The starting design was an antibody Fv with no settled position on its target, a single-stranded DNA-binding protein from Roseateles. All structures and binding effects here are model predictions, and experiments might show otherwise.

Target: MDLTKRTVEVVGIKLAPWEMDGKKGVTSELYRKVALDDRRNDGENRVIKGHCTAAIKVDEKLLRRIVHLPVPFWCELTEEEMSNGKTVQQVVVDLRPVDLAKPSKGNAAAAAA

Starting design: VH: QVQLVQSGGGVVQPGRSLKLSCLASGYGFSRFAINWVKQRPGRGLEWIGRIIFDYGLLHYNQDFKDRFTISRDKSKNTLYLQMNSLRPEDTAVYYCARLDIFELDDWGQGTLVTVSS VL: DIQMTQSPSTLSASVGDRVTITCKASENIYDYLSWYQQKPGKAPKLLIYGASSLETGVPSRFSGSGSGTDFTLTISSLQPDDFATYYCGQFDYDLITFGQGTKVEVK

Backbone model:
Amino acid sequence: MDLTKRTVEVVGIKLAPWEMDGKKGVTSELYRKVALDDRRNDGENRVIKGHCTAAIKVDEKLLRRIVHLPVPFWCELTEEEMSNGKTVQQVVVDLRPVDLAKPSKGNAAAAAA
Amino acid sequence: QVQLVQSGGGVVQPGRSLKLSCLASGYGFSRFAINWVKQRPGRGLEWIGRIIFDYGLLHYNQDFKDRFTISRDKSKNTLYLQMNSLRPEDTAVYYCARLDIFELDDWGQGTLVTVSS
Amino acid sequence: DIQMTQSPSTLSASVGDRVTITCKASENIYDYLSWYQQKPGKAPKLLIYGASSLETGVPSRFSGSGSGTDFTLTISSLQPDDFATYYCGQFDYDLITFGQGTKVEVK
């Protein structure tokens, strides 16, 4: 199938069971940092800058791989495009934290600055 | 680097309770999961469970969930392992250890618990 | 639950030998595998993380390889300080499990 990879900055994680009207489920999402769309700025009456977050649904078992990590962190998502013949959606089938340097080892460099 | 200093062990009779302590310090320790690991004499390592200090988020090995409770005291930077209804097979060294990404990179010195009549 | 099987359980070797220890997972754990060294009366010490990345301060004679289900720890030239028990450990999803250990002892 159609597999794509992208790296996102994970700034939040929500794994929360719920029950409503006899139904049970689990909210299982990560929140990535996303730039605000600033293409219509004119520097006068329209000023848009910075970021917000976007939620990505992730299977509970897969999300549990990263719930222990302190946010923020960079994460490579592997996504598969799936369809019921009418709509198309991206499904996260794998995720992998990206660590170019271990956070605990890097604290000494920050102190020296 | 996280430093973990353990205390609270000793000799106890079967059926009694004991509470182990793990004092944590160092950069960012409270944002990471701290784990409890059991090692019986001459045996391998067995994971008990973990807690993320800041959030109080707990996760247990099912084999320990009924008798062992993990907690923390934020004002003392200390994690605890409460062990109830102790049995002779609970005789072991107990470690606390930090989970970095997917590995236990900083370990406490271990605490010996002896359950004996 | 993922089971980790180490082999051998005990290994007799001499200083200078090339030592190889294997660890097999019961299902795919990608490269989320760590190796630990433990000497008597001491806490375990992390050697290798991410299957092949060497922890800071660990001698370069240690190396790790593998992915998926089959992993190897290699000591290229055994030193007197390397007589110890070695454990593999895995993290996948939210559980941690260890191999039963491999004791490396003097021949």

Numbering is sequential along each chain. Antibody residues are marked VH or VL, and unmarked residues belong to the target. Each mutant was built on and compared with the working design, the best so far, and its substitutions were kept only where stated.

## Mutant 1

VL p.Tyr30Glu in CDR-L1 and VL p.Asp92Tyr in CDR-L3 replaced residues whose contacts were unknown. The predicted grip on the target was tighter, and this became the working design. VL Glu30 formed a salt bridge with Arg96, though near the like-charged Asp94, while VL Tyr92 lay against Arg65 and hydrogen-bonded to it through the backbone. Engaging two arginines probably helped settle the pose.

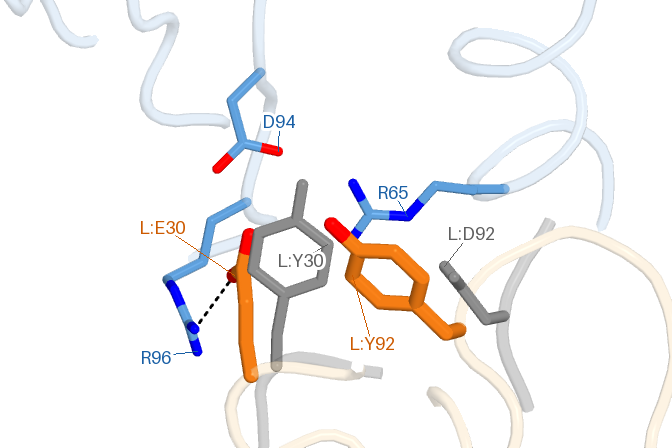
VL p.Tyr30Glu and p.Asp92Tyr (old side chains gray, new orange) with target Arg65, Asp94 and Arg96 (blue). Dashes in these pictures mark polar contacts in a single prediction; the description keeps to bonds found in a majority of the models.

## Mutant 2

VH p.His59Tyr changed a CDR-H2 residue that grazed Arg64. In CDR-H3, VH p.Leu99Phe and p.Phe102Tyr changed two residues touching His68, the latter also Arg65 and Pro97. The model suggested that these strongly disfavored complex formation. No reliable pose remained, perhaps because larger side chains crowded His68.

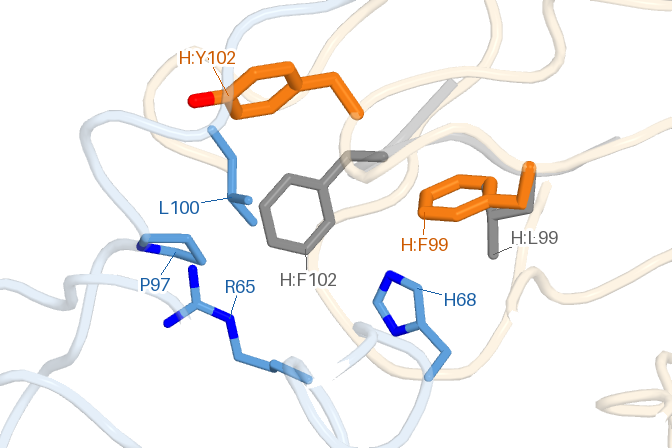
VH p.Phe102Tyr and p.Leu99Phe, overlaid on the earlier pose, with Arg65, His68, Pro97 and Leu100.

## Mutant 3

VH p.Arg31Ile replaced a CDR-H1 residue that touched Pro70 and hydrogen-bonded to the Val71 backbone. VH p.Ile101Glu changed a contact with His68 and Leu100. VL p.Tyr32Gly and p.Tyr93Arg removed two rings from Arg65, the first also from Arg96. Predicted binding was severely impaired, and the pose became uncertain. Losing aromatic packing, or putting charge beside a leucine, could each have contributed.

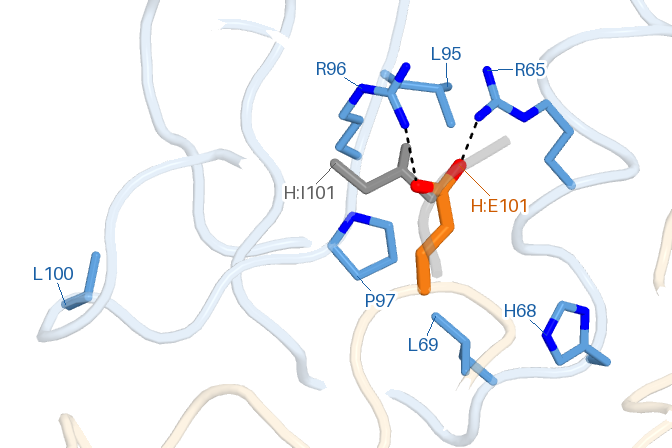
VH p.Ile101Glu with nearby Arg65, His68, Leu69, Pro97 and Leu100.

## Mutant 4

VH p.Phe32Tyr, VH p.Asp100Asn, VH p.Ile101Gly and VL p.Asp94Glu came together. The old residues respectively touched Pro70; grazed His68, Leu69 and Lys102; met Leu100 and made a backbone hydrogen bond to His68; and touched Arg64. The computed hold was much stronger, making this the working design.

The pose shifted. VH Gly101 kept the hydrogen bond, VH Phe102 gained Leu69 and Leu100, VH Tyr32 added Pro103, and VL Glu94 formed a salt bridge with Arg64, although VL Tyr32 left Arg96. Glycine may have made room for the neighboring ring to reach the leucines.

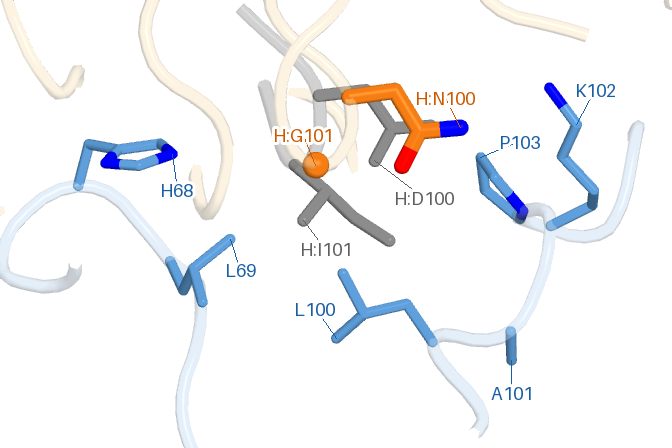
VH p.Ile101Gly and p.Asp100Asn with His68, Leu69 and Leu100 through Pro103.

## Mutant 5

VH p.Arg98Ser changed a residue resting on Pro103, and VL p.Glu30Pro one paired with Arg96. The modelled grip was about as tight as before. Neither new residue made steady contact. Relief of the repulsion from Asp94 may have offset the lost salt bridge.

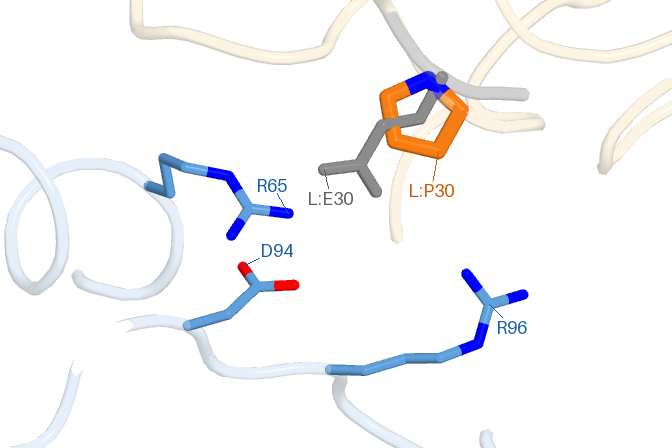
VL p.Glu30Pro with Arg65, Asp94 and Arg96.

## Mutant 6

VH p.Gly26Val altered a noncontacting position, VH p.Arg31Ser the contact with Pro70 and Val71, VH p.Asn100Phe a faint contact with Ala101 through Pro103, and VH p.Gly101Thr the hydrogen-bond partner of His68. Together they were predicted to disfavor the complex heavily. VH Phe100 and VH Thr101 added packing, and VH Asp105 paired with Lys102, but VH Ser31 only brushed Pro70 and VH Tyr32 lost it. The gains apparently could not make up for loosening CDR-H1 or filling the glycine's space.

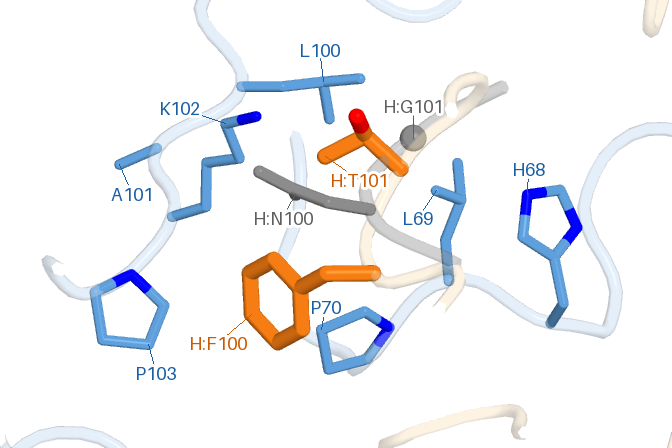
VH p.Asn100Phe and p.Gly101Thr with His68 through Pro70 and Leu100 through Pro103.

## Mutant 7

VH p.Tyr27Phe changed a noncontacting residue, while VH p.His59Phe and p.Asn100Met changed ones grazing Arg64 and Val67, and Ala101 through Pro103, respectively. VL p.Glu30Tyr replaced the partner of Arg96. Binding was computed to be impaired. VH Phe59 reached Val67 and VH Met100 reached Pro103, but the Arg96 salt bridge disappeared, VH Tyr32 left both prolines, and VL Glu94 stopped packing on Arg64. These scattered losses probably outweighed the gains.

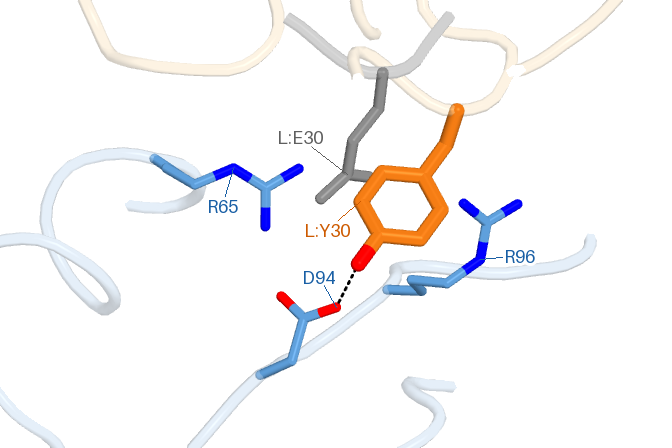
VL p.Glu30Tyr with Arg65, Asp94 and Arg96.

## Mutant 8

VH p.Gly101Ile and VL p.Glu94Asp restored starting residues at the hydrogen bond to His68 and the salt bridge to Arg64. The predicted hold was far weaker. The salt bridge vanished, and VH Ile101 touched Leu100 while VH Phe102 lost both leucines. This supported the idea that isoleucine obstructed the ring.

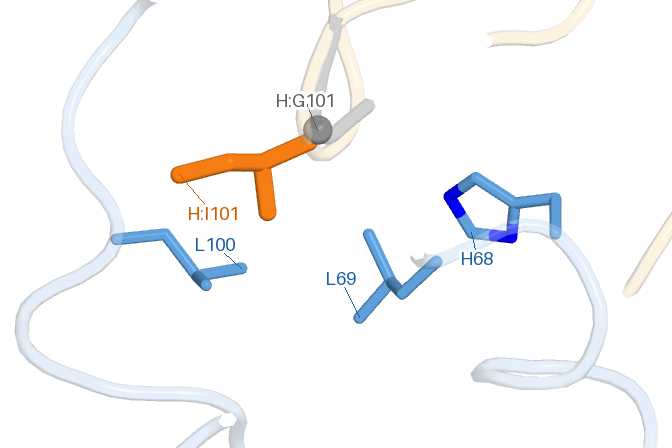
VH p.Gly101Ile with His68, Leu69 and Leu100.

## Mutant 9

VH p.Tyr27Met changed a residue without steady contacts, and VH p.Phe102Met replaced the ring against His68, Leu69, Pro97 and Leu100. The expected grip was much looser, with no dependable pose. Flexible methionine probably fitted this largely nonpolar patch less well than a flat ring.

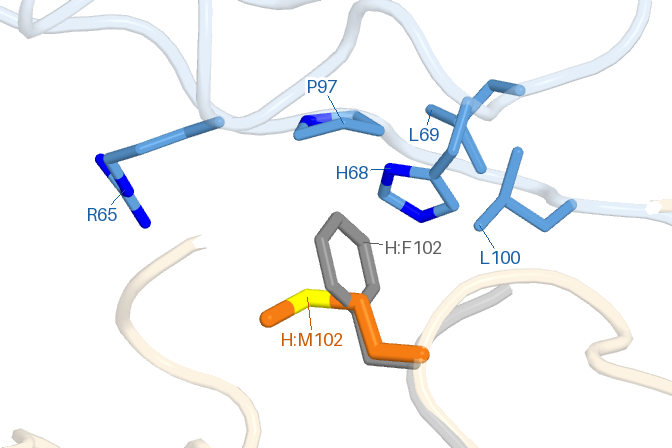
VH p.Phe102Met, overlaid on the earlier pose, with His68, Leu69, Pro97 and Leu100.

## Mutant 10

VH p.Ile52His and p.Gly101Ser altered two contacts with His68. VL p.Tyr93Ile changed one with Lys61 and Arg65, and VL p.Glu94Asp the partner of Arg64. In the prediction, complex formation was strongly disfavored. VH Ser101 and VL Ile93 kept their predecessors' contacts, but VH His52 and VL Asp94 barely reached their partners, and VH Tyr32 lost Pro103. Several weakened contacts may have added up.

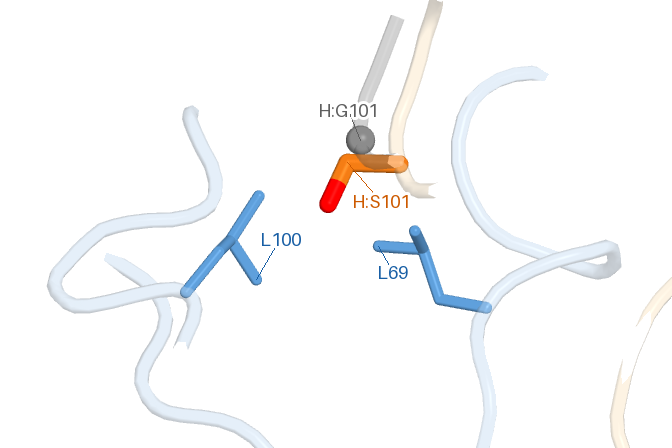
VH p.Gly101Ser with Leu69 and Leu100.

## Mutant 11

VH p.Arg31Leu, p.Arg98Ala and p.Gly101Lys changed contacts with Pro70 and Val71, Pro103, and His68, respectively. VL p.Glu55Phe replaced a CDR-L2 residue salt-bridged to Lys102. Modelled binding was greatly impaired. The mutant could not be placed confidently, so the cause was unclear, though lysine may have overfilled the glycine's space.

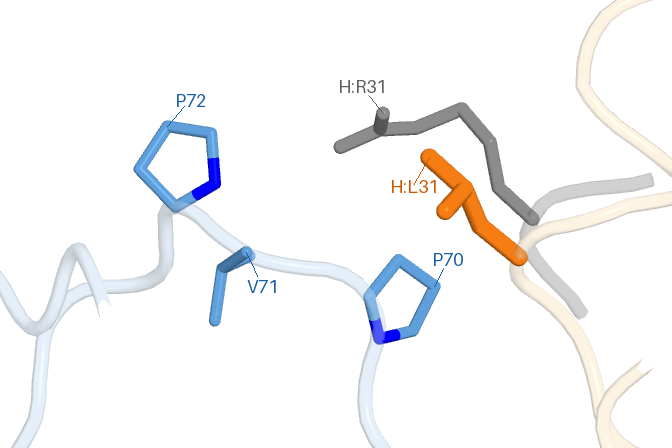
VH p.Arg31Leu, overlaid on the earlier pose, with Pro70, Val71 and Pro72.

## Mutant 12

VH p.Leu58Ile changed a noncontacting residue. VL p.Phe91Leu, p.Tyr93Gly and p.Glu94Asp shortened side chains on His68, Lys61 and Arg65, and Arg64, respectively. The predicted hold was essentially unchanged. VL Leu91 and VL Gly93 made only faint contacts, and VL Asp94 touched Arg64 without a salt bridge. The contacts did not explain this tolerance, but it pointed to VH Ile101 as the main liability in mutant 8.

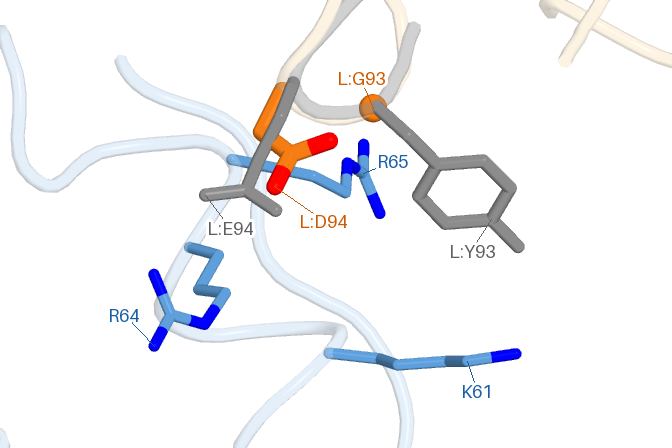
VL p.Tyr93Gly and p.Glu94Asp with Lys61, Arg64 and Arg65.

## Mutant 13

VH p.Phe102Gly removed the ring from His68, Leu69, Pro97 and Leu100, and VL p.Tyr92Met removed another from Arg65. The computed grip was far looser. No clear pose survived, plausibly because two broad packing surfaces went at once.

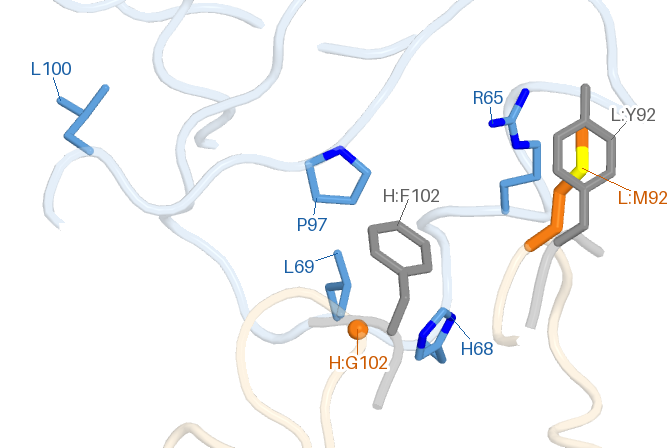
VH p.Phe102Gly and VL p.Tyr92Met with Arg65, His68, Leu69, Pro97 and Leu100.

## Mutant 14

VH p.Arg31Val changed the contact with Pro70 and Val71, and VL p.Tyr92Glu the ring on Arg65. The pair was expected to disfavor the complex sharply. VH Val31 kept only Pro70, while VL Glu92 formed a salt bridge with Arg65, which VH Phe102 and VL Tyr32 now also touched. Charge pairing apparently could not compensate for losing the tyrosine, the arginine, or both.

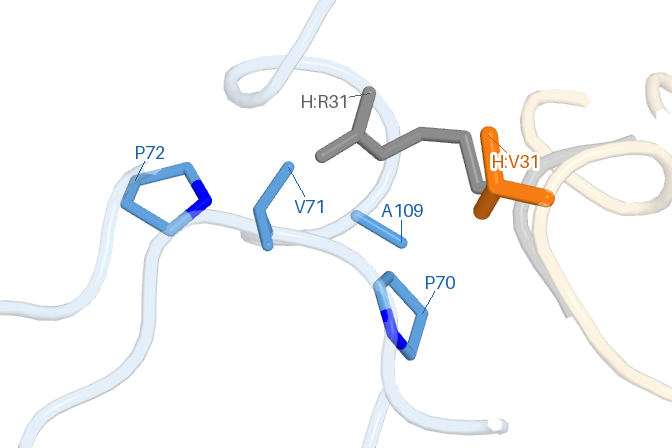
VH p.Arg31Val with Pro70, Val71, Pro72 and Ala109.

## Mutant 15

VH p.Arg98Ile altered the contact with Pro103, VH p.Leu99Ala and p.Gly101Ser two contacts with His68, and VL p.Asp31Thr a salt bridge to Arg96. Binding was predicted to be badly impaired, and the pose was unresolved. Three substitutions in CDR-H3 may have disturbed its fit around His68.

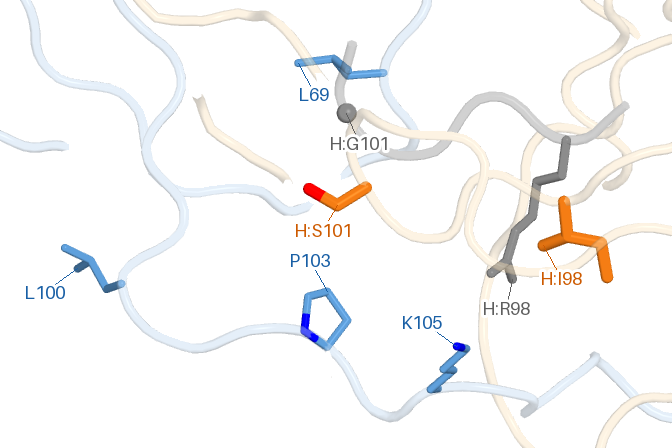
VH p.Gly101Ser and p.Arg98Ile with Leu69, Leu100, Pro103 and Lys105.

## Mutant 16

VH p.Arg31Lys changed the contact with Pro70 and Val71, VH p.Asn100Arg the light touch on Ala101 through Pro103, and VL p.Leu95Thr a noncontacting residue. The modelled hold was stronger, and this became the working design.

In a shifted pose, VH Lys31 retained Pro70, VH Arg100 and framework VL Tyr49 packed on Ala101, and VL Tyr32 met Arg65. The Val71 hydrogen bond was lost, as were the VH Tyr32 contact with Pro103 and the VL Glu55 salt bridge with Lys102. The new packing probably more than repaid these losses.

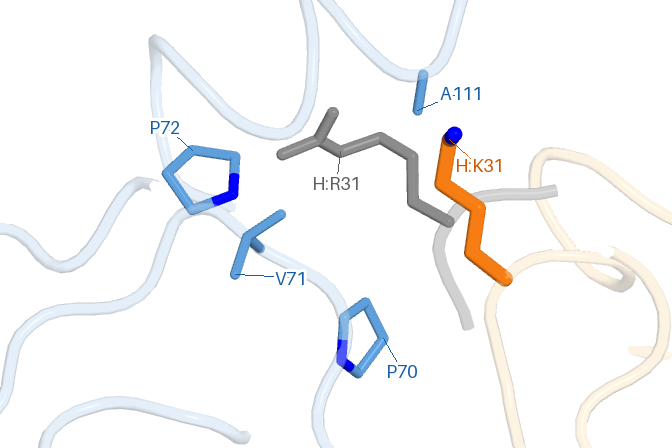
VH p.Arg31Lys with Pro70, Val71, Pro72 and Ala111.

## Mutant 17

VH p.Ile52Phe changed a contact with His68, VH p.Leu57Gly a faint one with Val67, and VL p.Tyr93His one with Lys61 and Arg65. The predicted grip was looser. VH Gly57 lost contact, but the other two kept their partners, and VL His93 added a hydrogen bond to the Lys61 backbone. The contacts offered little explanation for the decline.

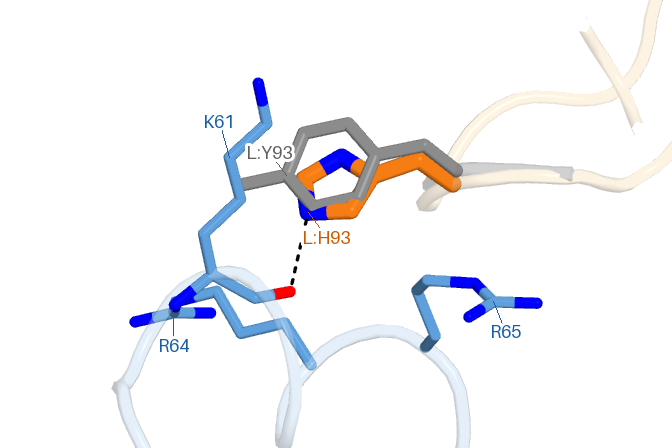
VL p.Tyr93His with Lys61, Arg64 and Arg65.

## Mutant 18

VH p.Leu99Tyr and p.Arg100Lys replaced residues resting on His68 and Ala101, respectively. The model indicated that they strongly disfavored complex formation. The pose moved: VH Tyr99 still touched His68, but VL Phe91 no longer did, and VH Lys100 merely brushed Leu69. As in mutant 2, a ring at VH position 99 may have been too bulky.

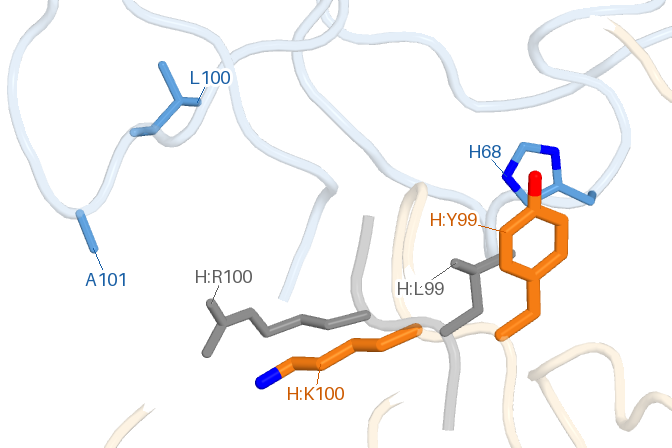
VH p.Leu99Tyr and p.Arg100Lys with His68, Leu100 and Ala101.

## The final design and its target

Mutant 16, carrying forward mutants 1 and 4, was the best overall, with a confident interface and far better predicted binding than the start.

Final design: VH: QVQLVQSGGGVVQPGRSLKLSCLASGYGFSKYAINWVKQRPGRGLEWIGRIIFDYGLLHYNQDFKDRFTISRDKSKNTLYLQMNSLRPEDTAVYYCARLRGFELDDWGQGTLVTVSS VL: DIQMTQSPSTLSASVGDRVTITCKASENIEDYLSWYQQKPGKAPKLLIYGASSLETGVPSRFSGSGSGTDFTLTISSLQPDDFATYYCGQFYYETITFGQGTKVEVK

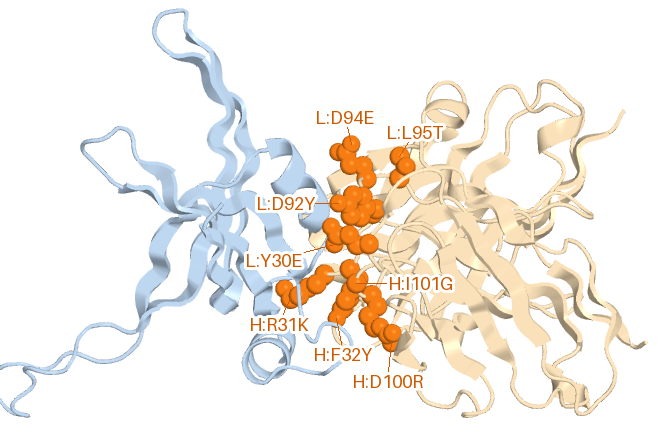
The final complex, with the target pale blue, the binder pale orange and side chains differing from the start as orange spheres.

The predictions favored an interface centered on the target's His68 loop. VH Ile52, VH Leu99 and VL Phe91 surrounded that histidine, VH Gly101 hydrogen-bonded to it through the backbone, and VH Phe102 extended onto Leu69, Pro97 and Leu100. Beside Pro70 they favored a long, basic residue at VH position 31, and beside Ala101, VH Arg100. On the basic helix they favored tyrosine packing against Arg65, particularly VL Tyr92. Acidic residues complemented Arg64 and Arg96, although the salt bridges from VL Glu94 and VL Glu30 could each be lost at little predicted cost.

The predictions argued against any tested side chain in place of VH Gly101, rings at VH position 99, uncharged residues at VH position 31, and replacing VH Phe102 or VL Tyr92. Because substitutions always came in groups, each of these preferences remained an inference.